# Mutations in a helical minibinder against a DUF7654 domain-containing protein

The surface that the binder covers on its target, a DUF7654 domain-containing protein from Diaphorobacter, consists mainly of a largely nonpolar helical stretch and several loops bearing aromatic side chains. The binder, an 81-residue minibinder, lays two helices across it.

Target sequence: MQLVPELQSALKRPGASVPARVAVVNEDLWVSALPISGVGVVNSFFYDPPLRFWRDLDPEGKLEPIYNRYQFMQIKLEPAMAGADFQISSPRMDAVTLAVQPQRFDFAKVKADFVLANLQDADLLKGNAHLQIEKTDGVNWTLFRVMSDAK

Starting binder sequence: HKLSPEEKREKKREHDRKRRHVHKLQLALAQRKLAKAEAQLEAAGKSNSPKLKARREFLRVIIPLLRMAIAYYEREIARLA

Predicted structure:
């Protein structure tokens, strides 16, 4: 099974021993398509809650009642978010949402190597100092590289 | 401390129930995404503009991937029934 050639090439680095991990924002078509292609997707369905992942975002554990459950993990862009760079909520019994401010959030915190967005969501992510455009087809998708050392 | 044969069977039943439930959620999501992708392909029409051609090409890759995901989850749900 093949991805669009330009996207597949950007995700597959020659000489790399570890598959790239991709965060898919706003439940784009990619959230269901990428796992069947063998691409590592950060935000997937979890049989057991990924507590280590959540505790990196919530080190004091105050939000554990929200995310300590079996879940579909969602990453959603919330451009109107004030104050914090992210929020954790559970809109349904089987979902946990990480809402992120698209211009401020450091996606390294979700241990992503890349962020994949459709064109409209990519516009919200432009200007984020933690992201750099790696590749785009100009129409359907933009792949952002997560900058591990944002100033 | 080792689990008894009965305790091993109960843990397997619980694991299978959890996996089946997750696959039902994955199936529902993939079905929604397939419907969205098919609607977008129909809306893209048959124009020869470069943007609409790129859109159709993208959707022609995504739709088979979503159909494969659906088929996979349907088989796993049946197997775990």
């Amino acid at each position: 099974m093949q991805l669009v050639p330009e996207l597949q090439s950007a995700l597959k680095r020659p000489g790399a021993s570890v598959p790239a991990r991709v965060a898919v924002v706003n439940e784009d078509l990619w959230v269901s398509a990428l796992p069947i292609s063998g691409v590592g997707v950060v935000n997937s369905f979890f049989y057991d809650p990924p507590l280590r992942f959540w505790r990196d975002l919530d080190p004091e554990g105050k939000l554990e009642p929200i995310y300590n459950r079996y879940q579909f993990m969602q990453i959603k862009l919330e451009p109107a978010m004030a104050g914090a760079d992210f929020q954790i909520s559970s809109p349904r019994m089987d979902a946990v949402t990480l809402a992120v401010q698209p211009q401020r959030f450091d996606f390294a915190k979700v241990k992503a190597d890349f962020v994949l967005a459709n064109l409209q969501d990519a516009d919200l992510l432009k200007g984020n100092a933690h992201l750099q455009i790696e590749k785009t087809d100009g129409v359907n998708w933009t792949l952002f590289r997560v900058m591990s050392d944002a100033k | 401390h080792k689990l008894s044969p009965e305790e091993k069977r109960e843990k397997k039943r619980e694991h299978d129930r959890k996996r089946r439930h997750v696959h039902k959620l994955q199936l529902a999501l993939a079905q929604r995404k397939l419907a969205k992708a098919e609607a977008q392909l129909e809306a893209a029409g048959k124009s020869n503009s470069p943007k609409l051609k790129a859109r159709r090409e993208f959707l022609r890759v995504i739709i088979p991937l979503l159909r494969m995901a659906i088929a996979y989850y349907e088989r796993e749900i049946a197997r775990l029934a």

All structures and outcomes described here are computed predictions, not laboratory measurements. Each mutant is made from, and compared with, the running best, which is initially the starting design.

## 1. A54I and F58H

On binder helix 2, A54 touches target V139 and forms a backbone hydrogen bond with N140, while binder F58 lies against target W30, N140 and W141. With A54I and F58H, predicted binding moves downward. The mutant cannot be placed reliably. Histidine may be too small and polar for the tryptophans, although its effect cannot be separated from that of A54I.

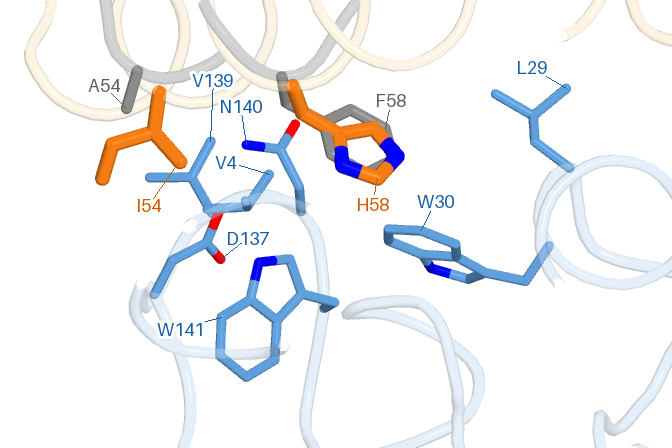
F58H and A54I, laid onto the earlier design's pose, with old side chains in gray, new ones in orange and target residues, including W30, V139, N140 and W141, in blue. Each close-up shows one of several predicted models, with close polar atoms joined by dashes; the text follows the consensus of the predictions, so the two can differ.

## 2. L65V

L65V shortens a helix 2 leucine that touches target M1, A33 and I36. The mutant is expected to bind more weakly than the running best. No dependable pose emerges, but valine probably reaches this nonpolar patch less well, and it is also less suited to a helix.

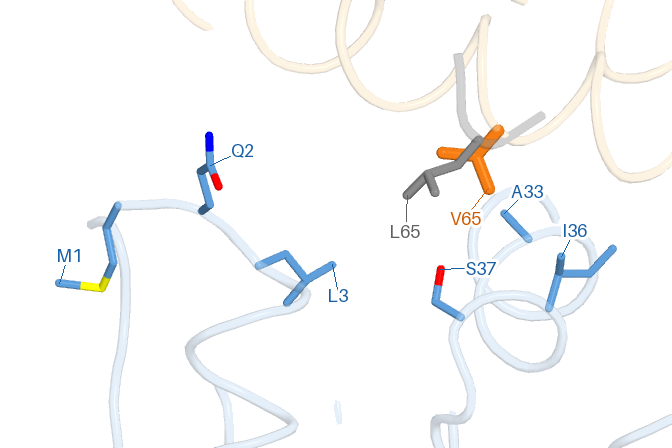
L65V beside target M1, A33 and I36.

## 3. K36N and M68I

Binder K36, on helix 1, rests against target L29, and binder M68, on helix 2, against target M1. Predicted binding after K36N and M68I is worse than that of the running best. The new contacts are uncertain. Both mutations remove long, flexible side chains, so either could cost reach.

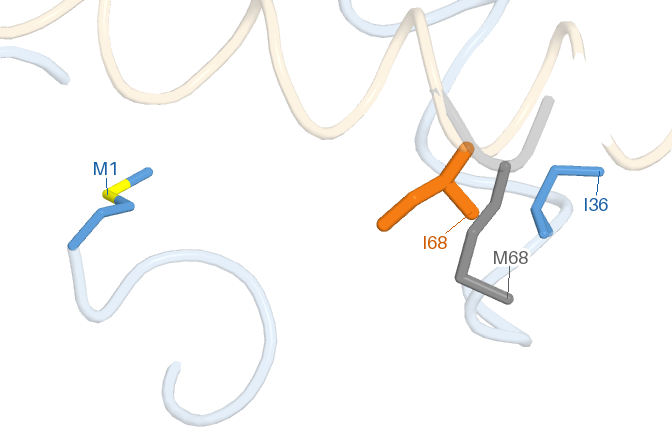
M68I with target M1 and I36.

## 4. R19S and Q26R

On helix 1, R19 lies against target Y47 and Q26 against target F45. When R19S and Q26R are modeled, the complex is destabilized, with no well-defined arrangement. Serine may cover the tyrosine poorly, or the new arginine may fit badly beside the phenylalanine.

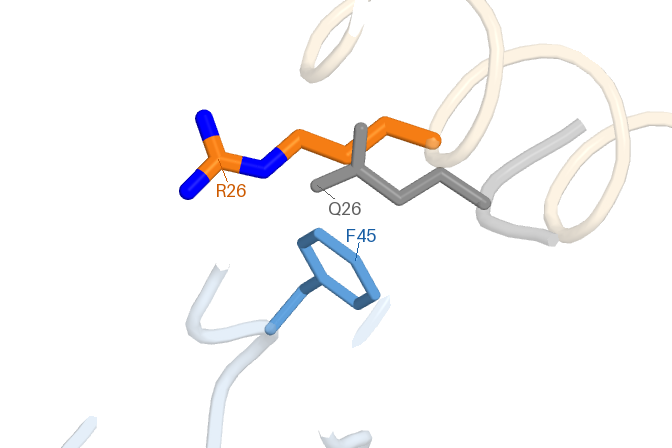
Q26R next to target F45.

## 5. L29I and M68Y

Binder L29, on helix 1, touches target F45 and F72, and binder M68 touches target M1. For L29I with M68Y, the direction of predicted binding is downward. The pose is unresolved. Isoleucine branches close to the backbone and may meet the rings less well, but the bulky tyrosine could equally be responsible.

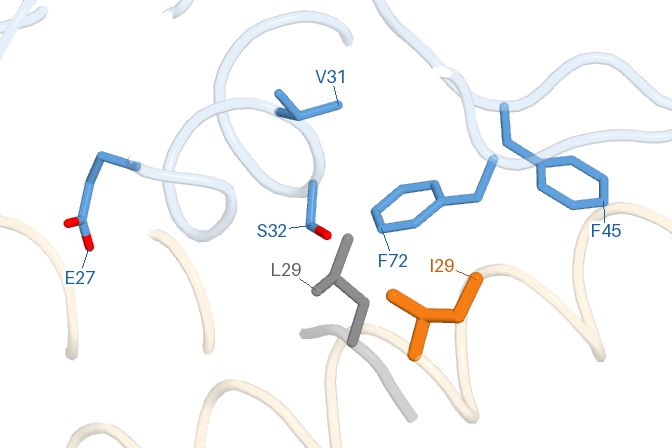
Binder L29I among target E27, V31, F45 and F72.

## 6. A37Q

A37Q enlarges a helix 1 alanine that contacts target L29. The mutant is predicted to show weaker binding than the running best. Its position on the target is unclear; plausibly, a longer, polar side chain is hard to accommodate against the leucine.

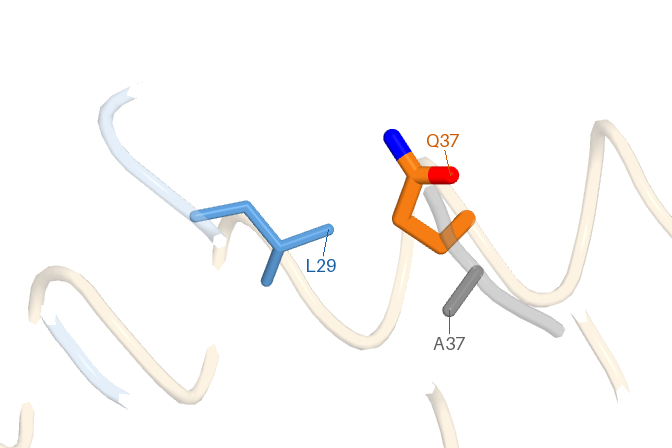
A37Q facing target L29.

## 7. H21M and I62L

H21, on helix 1, leans on target Y70 and hydrogen-bonds to it, while I62, on helix 2, touches target L29 and W30. Computed binding after H21M and I62L is worse than that of the running best. No trustworthy contacts can be assigned. Methionine is a poor substitute in a hydrogen bond, which may contribute, as may the altered branching at position 62.

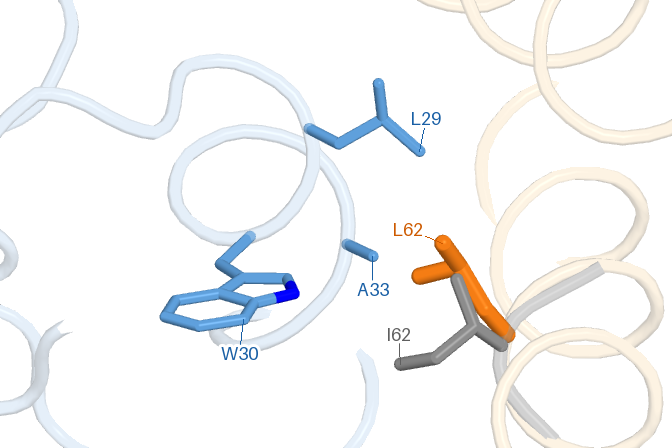
I62L with target L29, W30 and A33.

## 8. V22I and L66M

V22, on helix 1, sits among target F45, Y47 and Y70, and L66, on helix 2, meets target S32 and A33. Modeling V22I with L66M destabilizes the complex and leaves its geometry in doubt. Isoleucine may crowd the aromatic cluster, or the flexible methionine may fit less snugly than leucine.

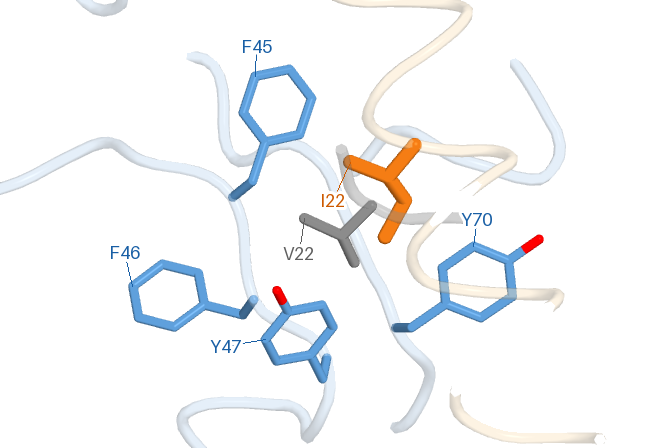
V22I among target F45, F46, Y47 and Y70.

## 9. R55Y

R55, on helix 2, lies along target V139 and hydrogen-bonds to target N140. R55Y shifts predicted binding downward, so the starting design remains the running best. The mutant has no reliable pose. A rigid ring presumably cannot reproduce arginine's flexible stem and polar tip against this loop.

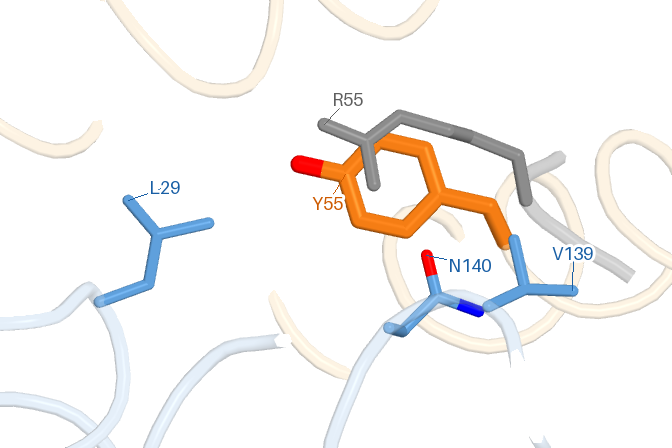
R55Y, laid onto the earlier design's pose, with target L29, V139 and N140.

## 10. A54E

A54E replaces the helix 2 alanine that touches target V139 and bonds through the backbone to N140. The mutant is expected to bind more strongly than the running best, and A54E is carried forward.

E54 keeps the contact with target V139 but lies near the like-charged target D137. The backbone bond is no longer seen, and binder V22 loses contact with target Y70. These contacts do not explain the gain. One possibility is that glutamate stabilizes the binder's own helix, which is rich in lysine and arginine.

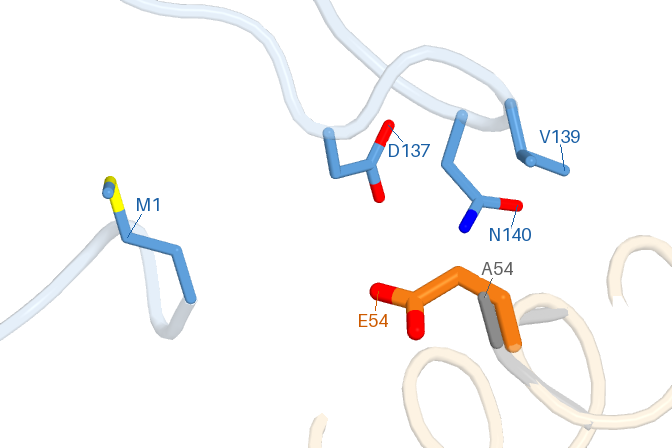
A54E beside target D137, V139 and N140.

## 11. I62M

I62M changes the helix 2 isoleucine that rests on target L29 and W30. Predicted binding is better than that of the running best, and I62M is retained alongside A54E. M62 only grazes target L3 and A33, while binder L29 gains a contact with target V31. The methionine's own contacts hardly account for the result; an unbranched side chain may let the helices settle more favorably.

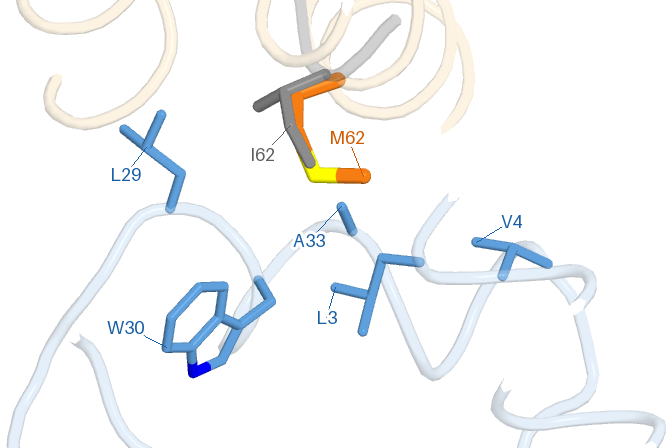
I62M with target L3, L29, W30 and A33.

## 12. L25F and R55S

L25, on helix 1, touches target F45 and D94, and binder R55 now touches only target V139. When L25F and R55S are modeled, the complex is greatly destabilized. The binder finds no convincing placement. Phenylalanine may be too bulky at this site, serine may be too short to reach the valine, or both.

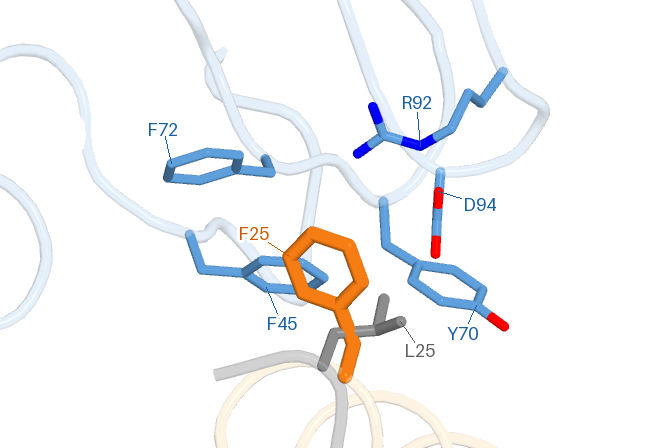
L25F near target F45, Y70, F72 and D94.

## 13. K33F and L65Y

K33, on helix 1, contacts target D28 and L29, and binder L65 contacts target A33 and I36. With K33F and L65Y, predicted binding shows essentially no change, and neither mutation is kept.

Both rings preserve the old contacts, with F33 adding target E27 and Y65 adding target V4 and S37. Binder F58 gains target L29 and binder M62 gains target W30. However, binder L29 loses target V31, and binder K36 and A37 lose target L29. The gains and losses may roughly cancel.

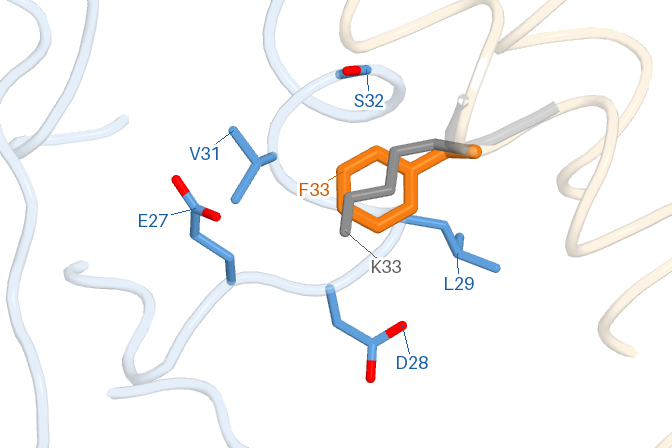
K33F alongside target E27, D28 and L29.

## 14. V22R and F58D

Binder V22 touches target F45 and Y70 in the running best, and binder F58 touches target L3, W30, N140 and W141. The mutant carrying V22R and F58D is expected to bind far more weakly. Its interface cannot be defined. Both mutations put a charge against aromatic surface, where shedding water is probably costly, but their shares of the loss are unknown.

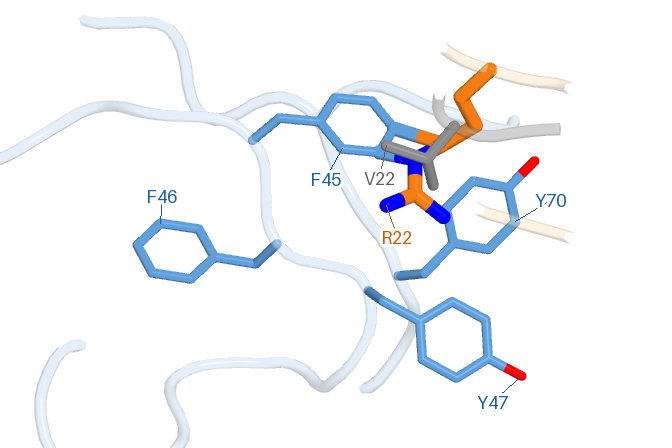
V22R with target F45, F46, Y47 and Y70.

## 15. R55Q

R55Q substitutes a shorter, neutral side chain for the helix 2 arginine lying against target V139. Predicted binding is far worse than that of the running best, and no credible pose results. Since the tyrosine and serine mutants also fare poorly, arginine's length, its charge or both appear to matter. The charge might offset the repulsion between binder E54 and target D137.

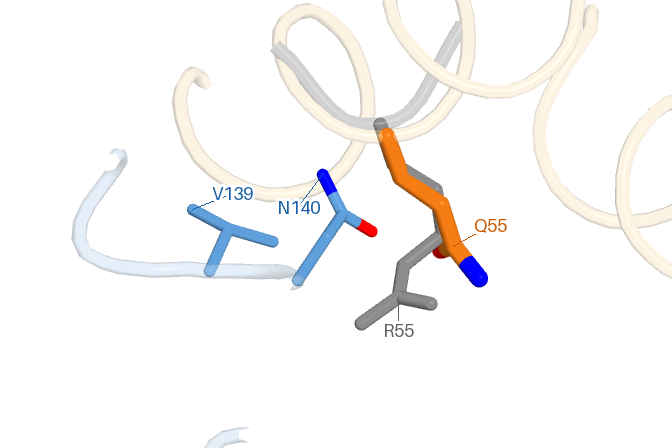
R55Q beside target V139 and N140.

## 16. L29F and F58Y

Binder L29 contacts target V31, F45 and F72, and binder F58 contacts target L3, W30, N140 and W141. When L29F and F58Y are modeled, the complex is stabilized, and both mutations enter the running best.

F29 keeps the leucine's partners and adds target E27. Y58 no longer touches target L3, but holds the other contacts and forms a hydrogen bond to target W30. Target L29 gains binder L66 and loses binder K36 and A37, while binder K33 parts from target D28. Fuller aromatic packing, the new hydrogen bond or both could underlie the gain, as neither mutation is tested alone.

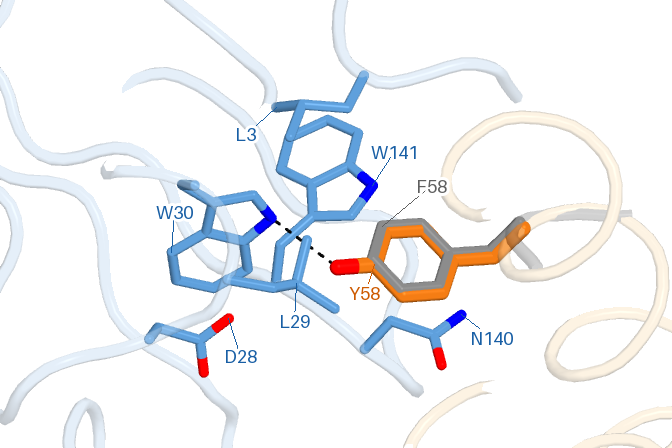
F58Y among target L3, W30, N140 and W141.

## 17. R19I and L66F

Binder R19 rests on target Y47, and binder L66 on target L29. With R19I and L66F, predicted binding moves sharply downward, and neither is kept.

I19 makes no persistent contact with the target, whereas F66 touches target L29 and A33. On helix 2, Y58 gains target L3 and V61 gains target Q2. On helix 1, H21 loses its hydrogen bond to target Y70, V22 loses target Y47 and F29 loses target V31. This suggests that helix 1 loosens, whether through loss of the arginine or because the new ring shifts the binder.

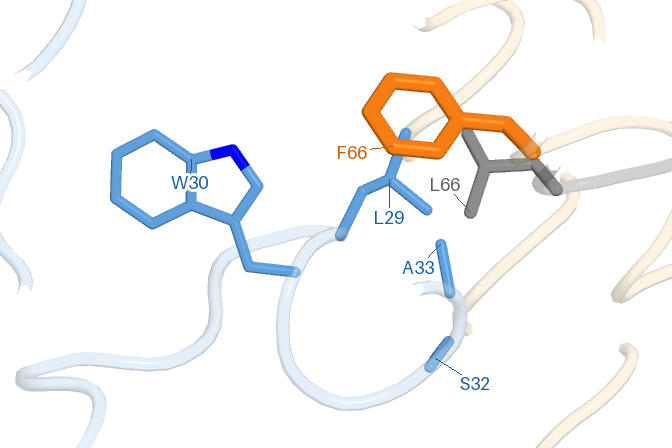
L66F with target L29, W30, S32 and A33.

## The final design

The best design overall carries L29F, A54E, F58Y and I62M. It is predicted to bind far better than the starting design, and its interface is modeled with confidence.

Final binder sequence: HKLSPEEKREKKREHDRKRRHVHKLQLAFAQRKLAKAEAQLEAAGKSNSPKLKERREYLRVMIPLLRMAIAYYEREIARLA

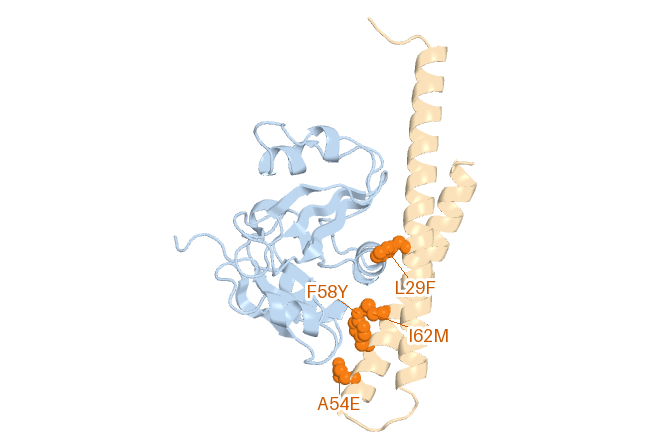
The whole final complex, with the target in pale blue, the binder in pale orange and the side chains that differ from the start as orange spheres.

## What the predictions favor against this target

On helix 1, the predictions favor close coverage of the target's aromatic rings. In the final design, binder H15 and R19 meet target Y47, and binder H21 hydrogen-bonds to target Y70. Binder V22, L25, Q26 and F29 gather around target F45, with F29 also reaching target F72. The favored combination has a long side chain at position 19, a compact nonpolar one at 22, leucine at 25 and an aromatic ring at 29, although all of this rests on paired mutations.

On helix 2, they favor glutamate at 54 and arginine at 55 beside target V139, and a flexible methionine at 62, each supported by a single mutation. The best design also has a large, hydrogen-bonding ring at 58 against target W30 and W141, and leucines at 65 and 66 against the target's nonpolar helix.

The clearest changes to avoid are replacing binder R55, shortening L65 to valine and enlarging A37 to glutamine. Paired mutants also argue against charges at positions 22 and 58 and against removing R19. Extra bulk is not necessarily useful, since rings at 33 and 65 together broaden local contacts without improving predicted binding.